# Antibody recognition of a gene transfer agent protein

The starting design is an antibody Fv that sits against a largely helical surface of a gene transfer agent protein from Alphaproteobacteria.

Target: MNEHVAFFGDGERTFALTPDLIIELERKTGAGIGSLCLRFPEGNFRHAELVEIIRLSLIGGGTTPKEAAALADTYAAKRPLTEPFPIAVAVLQAVWSGTPAPTTEGQALPNG

Starting design: VH: EVQLVQSGAEVKKPGSSVKVSCKASGGYFIYFSFSWVRQAPGQGLEWMGVIYVKEGETDYAQKFQGRVTITADESTSTAYMELSSLRSEDTAVYYCARGVWFMRDGALGYWGQGTLVTVSS VL: NFMLTQPHSVSESPGKTVTISCTRSSGSIDSNPVQWYQQRPGSAPTTVIYRNSNRRSGVPDRFSGSIDSSSNSASLTISGLKTEDEADYYCQSLDSSVNAIVFGGGTKLTVL

Backbone model:
């Protein structure tokens, strides 16, 4: 499971989008996952897209649907965007490339 | 609106260095990669290197390894490319181009206007 | 380490269809997605196709990209040619073995 762990609202939470949740995200937002991954770093997103990424990824990380809805409403929908936005970007990164491995400055390029 | 605005044209002597800037607007600077691509007169596009701003990681084309340094200044949302030991064959238009840092697929979404660097004695 | 080979030039009449090829010299064309850039005389390149077949916002639907695994190539197809399509076109892919971007040599499209 490609996941992101961050403090969110009242404690540490796991965020993950399973394949089924990606499909639901696309249906709920009307946007393809590739489009979301491209647009979010650009600041080009709708508020509902941000909130749905948080809500659905909380569910995928093990939060109940009822609690995920309450957390997303309180700590994403009703907060300054600087707070939930980095989490949404990290969730999309996890979907795109998996959980990031630690990077070391000056790491050698792989040989072909 | 996304814009990449580069510094103005430069005339340099062989053996010197040039540092070209690329000021980015639109989006969140730390979430981008910036590649530098040059084009000699009448020639094609040649990739020089990239910086991934969030990690500070760089990759350079083998041809330019040791002569090119790519940096980014988050406080000014500006990427830089410095090319040292200039030769006449380094005369080219130098472009910056922006990608999304985690995609690592080589895609360049937006391009700067280009900076002409002329190397002549 | 691979090269992307494009024809040096192609020409076709307004209203017709042209296809610009991009052949990968070693390894599979399917290993990394292919981008296409348009460069009009005196201007910076602009992105027309990303990730094999997706049009950038604002690019007319008469531009399309495709992959042919059997010939180890990518293609940019432009239907309904217009005089403003006259430009240089570059394909591009990532070489993951050395983390380097590779451009094709470029194709000059003339619309006669």
């Amino acid at each position: 499971m490609n996941e992101h762990v961050a403090f969110f609202g009242d404690g540490e939470r796991t965020f993950a989008l399973t394949p089924d949740l990606i499909i639901e995200l696309e249906r709920k937002t009307g946007a393809g996952i590739g489009s979301l991954c491209l647009r979010f770093p650009e600041g080009n997103f709708r508020h509902a897209e941000l909130v749905e990424i948080i809500r659905l990824s909380l569910i995928g990380g093990g939060t109940t649907p009822k609690e995920a809805a309450a957390l997303a409403d309180t700590y994403a929908a009703k907060r300054p965007l600087t707070e939930p936005f980095p989490i949404a970007v990290a969730v999309l990164q996890a979907v795109w490339s998996g959980t990031p491995a630690p990077t070391t400055e000056g790491q050698a390029l792989p040989n072909g | 609106e996304v814009q990449l605005v580069q510094s103005g044209a430069e005339v340099k002597k062989p053996g010197s260095s040039v540092k070209v800037s690329c000021k980015a607007s639109g989006g969140y600077f730390i979430y981008f990669s910036f590649s530098w691509v040059r084009q000699a007169p009448g020639q094609g596009l040649e990739w020089m290197g990239v910086i991934y701003v969030k990690e500070g990681e760089t990759d350079y084309a083998q041809k330019f390894q040791g002569r090119v340094t790519i940096t980014a200044d988050e406080s000014t949302s500006t990427a830089y490319m410095e090319l040292s030991s200039l030769r006449s064959e380094d005369t080219a238009v130098y472009y910056c181009a922006r990608g999304v840092w985690f995609m690592r697929d080589g895609a360049l979404g937006y391009w700067g206007q280009g900076t002409l660097v002329t190397v002549s004695s | 380490n691979f090269m992307l080979t494009q024809p040096h030039s192609v020409s076709e009449s307004p209203g017709k269809t042209v296809t610009i090829s991009c052949t990968r010299s070693s390894g599979s064309i399917d290993s990394n997605p292919v981008q296409w850039y348009q460069q009009r005389p005196g201007s910076a390149p602009t992105t027309v196709i990303y990730r094999n077949s997706n049009r950038r916002s604002g690019v007319p639907d008469r531009f399309s990209g495709s992959i042919d695994s059997s010939s180890n190539s990518a293609s940019l197809t432009i239907s309904g040619l217009k005089t403003e399509d006259e430009a240089d076109y570059y394909c591009q892919s990532l070489d993951s073995s050395v983390n380097a971007i590779v451009f094709g040599g470029g194709t000059k499209l003339t619309v006669l």

All structures and outcomes here are computed rather than measured, and real binding may differ. Residues are numbered sequentially along each chain, not by an antibody convention.

The heavy chain supplies most of the interface. In CDR-H3, heavy W101, F102 and M103 cover target C37, L38, V89, L92, Q93 and W96. In CDR-H1, heavy Y28, Y31 and F32 gather around target P41. Heavy R98 and light R56 form salt bridges with target E42, while light Y50 and R51 rest against target L38 and W96, respectively. Each round alters the template, meaning the best design so far.

## Heavy E57→S

This variant is likely to bind about as well as the template, which stays unchanged. Neither glutamate nor serine makes a lasting target contact from this CDR-H2 position, so the charge appears dispensable.

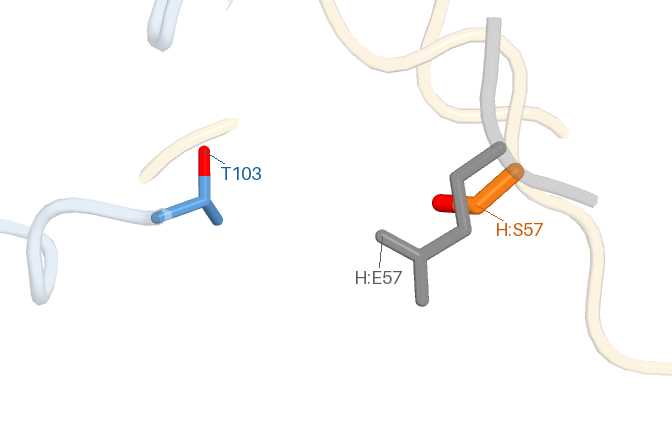
Heavy E57→S is shown with target T103, with the old side chain gray, the new one orange and the target blue. In every panel, a dashed line is a polar contact in that particular model; the discussion ignores those that don't recur across predictions.

## Heavy F32→Y

Against the target, this variant is predicted to perform far worse than the template and is dropped. The phenylalanine lies against target P41 and E42, whereas tyrosine leaves the antibody without a reliable placement. The added hydroxyl may lack room or a hydrogen-bonding partner.

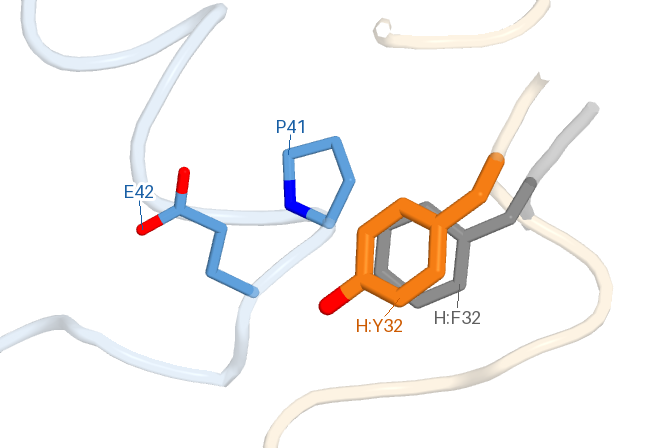
Heavy F32→Y is shown with target P41 and E42.

## Heavy F102→Q

This change is expected to leave the antibody much less able to bind, and the template stands. The phenylalanine ring contacts target C37, L92, Q93 and W96. With glutamine, no convincing binding arrangement emerges, plausibly because a polar amide is a poor match for this mostly nonpolar patch.

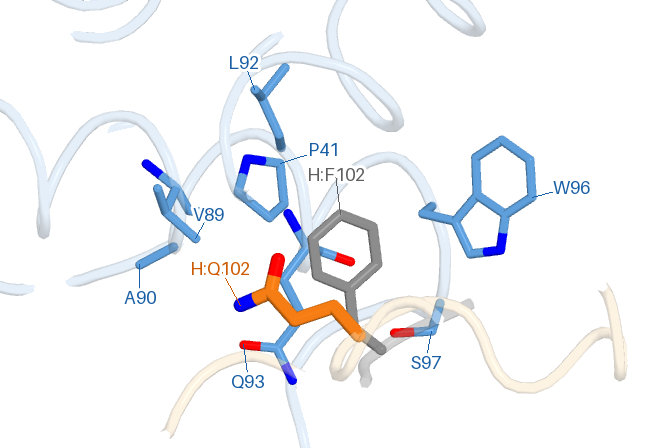
Heavy F102→Q is overlaid on the template's pose, with target residues including L92, Q93 and W96.

## Heavy F102→W

In essence, this change pushes predicted binding sharply downward, so phenylalanine stays. Its fit against target C37, L92, Q93 and W96 gives way to an uncertain complex. Aromatic character alone seems insufficient, and the larger indole may not fit.

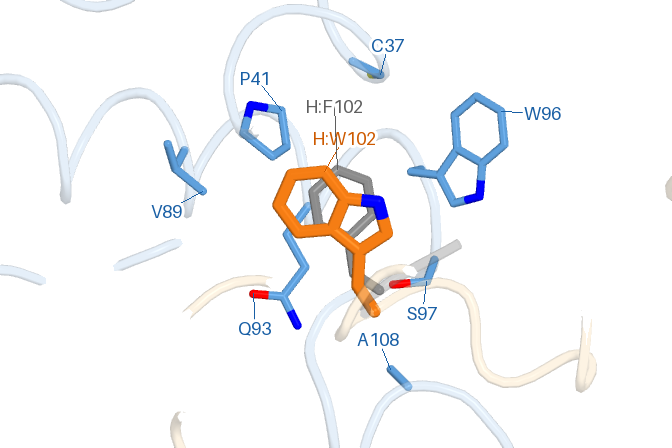
Heavy F102→W is shown with target residues including C37, Q93 and W96.

## Heavy G109→H

This change merits a look because it improves predicted binding, and the variant becomes the template. Glycine has no steady contact, but histidine reaches from CDR-H3 to target L38. The added packing may outweigh the accompanying loss of the salt bridge between light R56 and target E42.

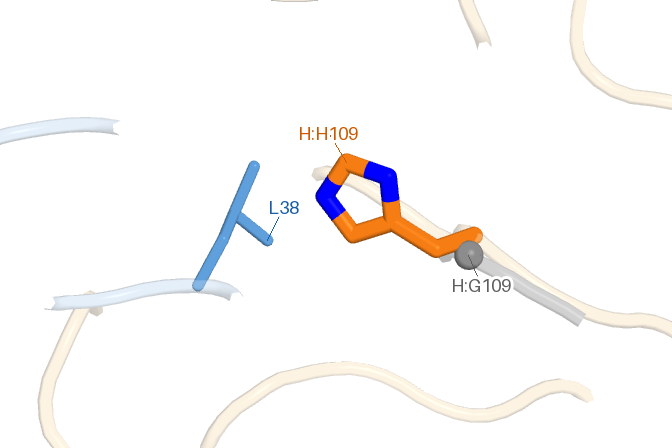
Heavy G109→H is shown with target L38.

## Heavy Y31→H and Y110→T

This variant is likely to bind far less avidly than the template and is set aside. Heavy H31 touches target P41, F85 and V89, as tyrosine does, but heavy T110 gives up its predecessor's contact with target E42. Elsewhere, heavy F32 loses target P41 while heavy F102 gains it, and heavy V2 and R98 settle against target E42. Smaller side chains may cover the surface less well, although neither change can be blamed alone.

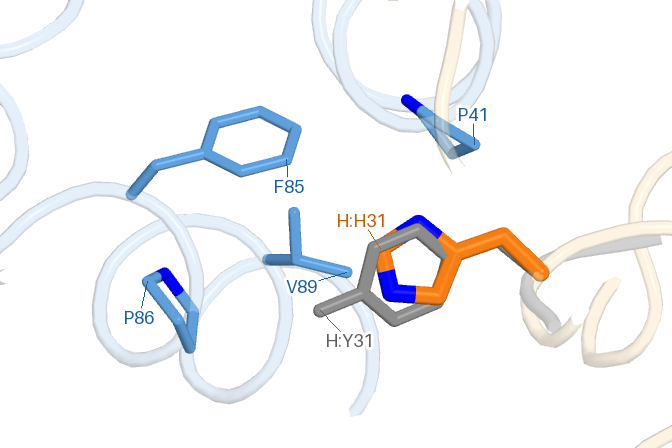
Heavy Y31→H is shown with target P41, F85, P86 and V89.

## Heavy H109→E

In the prediction, this variant performs worse than the template, which keeps its histidine. Glutamate only grazes target L38, where the ring sits against it. A carboxylate is probably a poor neighbour for leucine's hydrocarbon side chain.

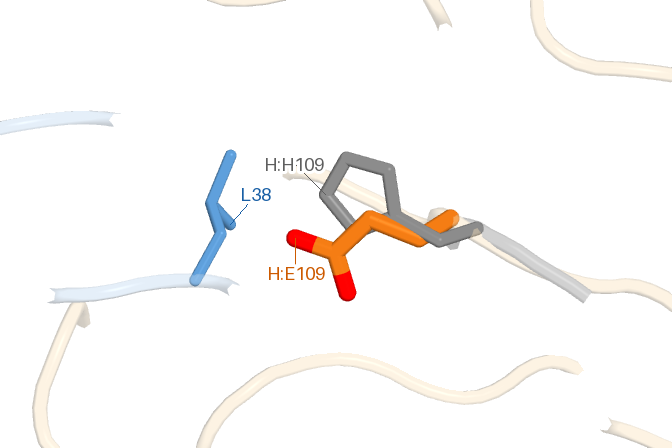
Heavy H109→E is shown with target L38.

## Heavy H109→W

This change is predicted to leave the antibody less able to bind and is not kept. Tryptophan meets target L38 just as histidine does, so the contacts do not explain the decline.

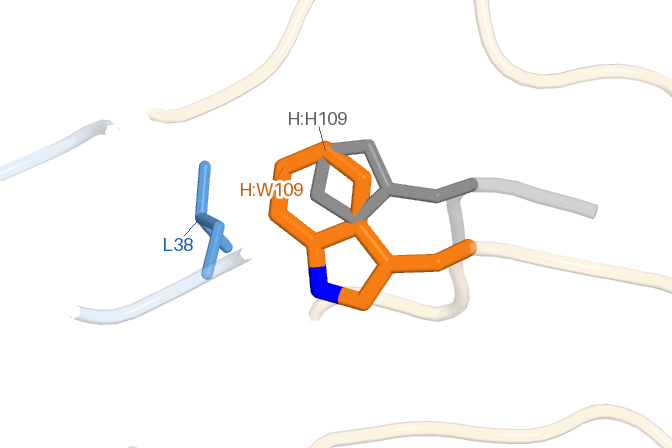
Heavy H109→W is shown with target L38.

## Heavy R98→K and V100→I

Together, these changes push computed binding upward, and both enter the template. Heavy R98 by now only brushes target E42, whereas lysine forms a salt bridge with it. Isoleucine keeps valine's contacts with target L38 and P41 while adding a carbon. Heavy V2 also gains contact with target E42, and heavy F32 loses target P41. Better charge pairing, fuller packing or both could account for the gain.

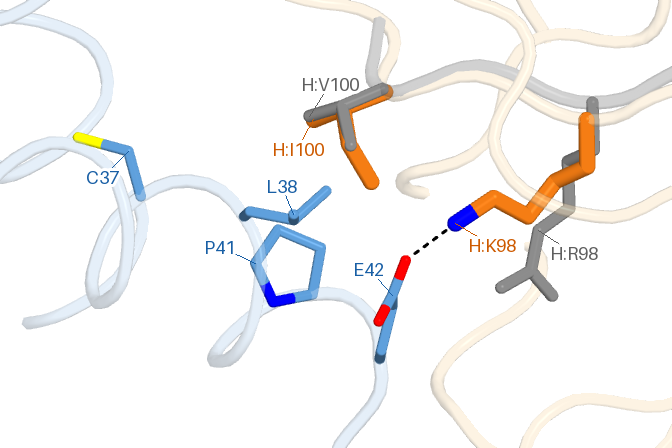
Heavy R98→K and V100→I are shown with target C37, L38, P41 and E42.

## Light P33→A

This change is of interest because it hardly moves predicted binding, and the template retains proline. Neither residue engages the target steadily, which suggests that this CDR-L1 side chain contributes little.

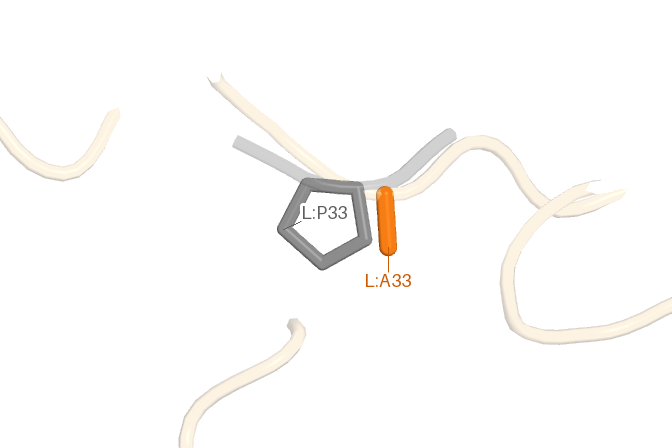
Light P33→A is shown with no target residue near enough to draw.

## Heavy F102→H and M103→F

This variant is expected to bind far less avidly than the template and is discarded. In the template, heavy F102 covers target C37, L92, Q93 and W96. Heavy M103 lies against target C37, L38 and W96, and its backbone hydrogen-bonds to that tryptophan. The variant cannot be placed with confidence. A more polar ring at the first position or a rigid one at the second could be responsible, but the round does not separate them.

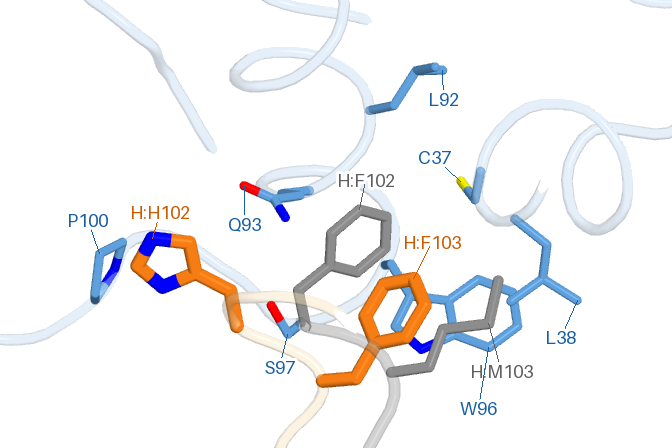
Heavy F102→H and M103→F are shown with target residues including C37, L38, L92, Q93 and W96.

## Heavy E55→D

Against the target, this variant is modelled to perform better than the template and replaces it. Neither acidic side chain makes a persistent target contact from CDR-H2. Elsewhere, heavy F32 regains target P41 and heavy W101 loses target V89. The effect may be indirect, and these shifts do not clearly explain it.

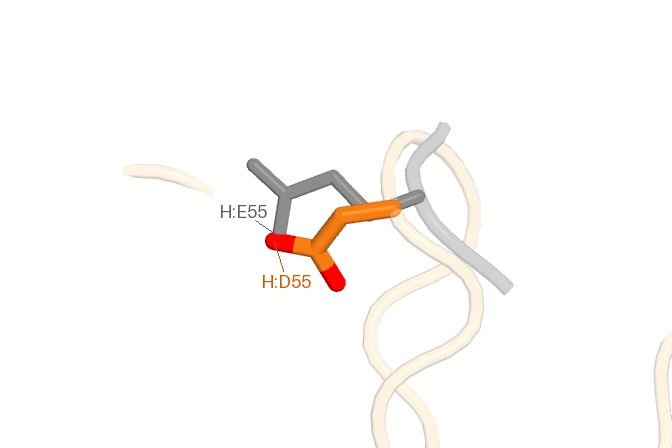
Heavy E55→D is shown with no target residue near enough to draw.

## Heavy F102→R

This change is predicted to leave the antibody far less able to bind, so the template holds. The phenylalanine now touches target P41 as well as C37, L92, Q93 and W96, while the arginine variant finds no dependable pose. Burying a charge on this patch is probably costly.

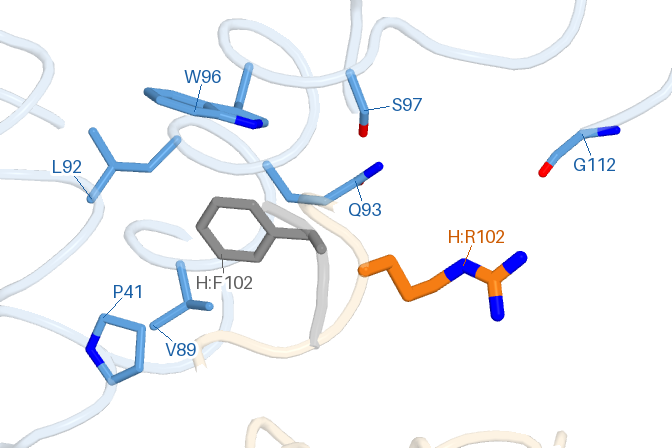
Heavy F102→R is overlaid on the template's pose, with target residues including P41, L92, Q93 and W96.

## Heavy Y31→L and M103→V

Put simply, this pair drives predicted binding steeply downward and is not adopted. Heavy L31 keeps target P41 and V89 but loses F85. Heavy V103 keeps both its packing and its backbone hydrogen bond with target W96, but no longer reaches C37 or L38. Both replacements appear too short, although their separate costs are unknown.

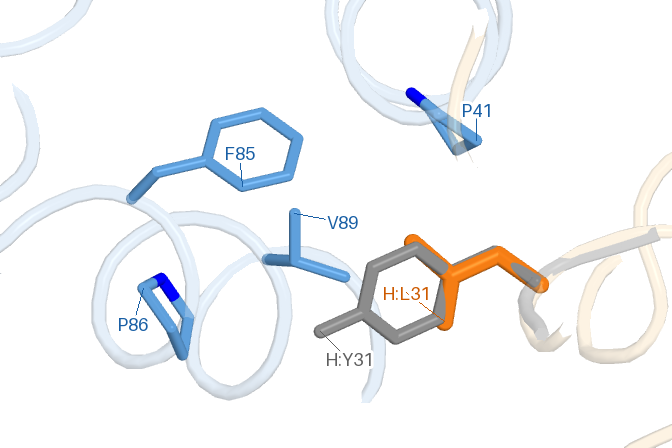
Heavy Y31→L is shown with target P41, F85, P86 and V89.

## The resulting design

The best design carries heavy E55→D, R98→K, V100→I and G109→H, and is predicted to bind far better than the starting design. Its interface is modelled with confidence and again includes the salt bridge from light R56 to target E42.

Final design: VH: EVQLVQSGAEVKKPGSSVKVSCKASGGYFIYFSFSWVRQAPGQGLEWMGVIYVKDGETDYAQKFQGRVTITADESTSTAYMELSSLRSEDTAVYYCAKGIWFMRDGALHYWGQGTLVTVSS VL: NFMLTQPHSVSESPGKTVTISCTRSSGSIDSNPVQWYQQRPGSAPTTVIYRNSNRRSGVPDRFSGSIDSSSNSASLTISGLKTEDEADYYCQSLDSSVNAIVFGGGTKLTVL

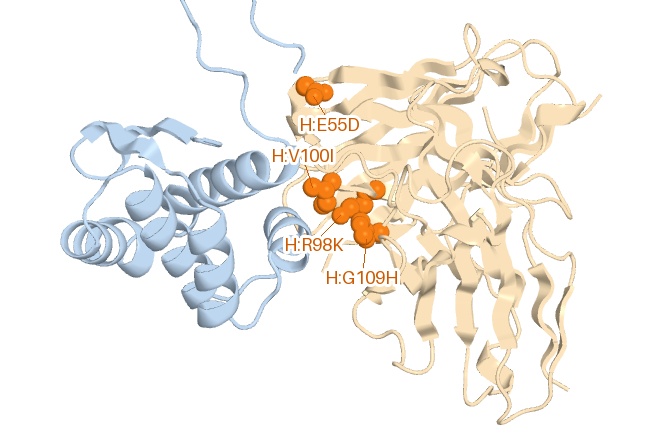
The whole final complex shows the target in pale blue, the antibody in pale orange and the changed side chains as orange spheres.

## What the target asks of a binder

The predictions favor closely fitted nonpolar side chains over target C37, L38, P41, L92 and W96. Phenylalanine is the clearest preference at heavy 102, where glutamine, tryptophan and arginine all fare far worse. Heavy 32 likewise favors phenylalanine over tyrosine. Heavy Y31, M103 and Y110 seem worth preserving, although that evidence comes only from paired changes.

Around this core, the predictions favor histidine at heavy 109 beside target L38, rather than glycine, glutamate or tryptophan. They also favor the combination of heavy K98, paired with target E42, and heavy I100, against target L38 and P41. Away from direct contact, aspartate is preferred at heavy 55, while heavy 57 and light 33 tolerate the small residues tried. The changes to avoid are those that add polarity or bulk to the central phenylalanines or shorten the reach of the side chains around them.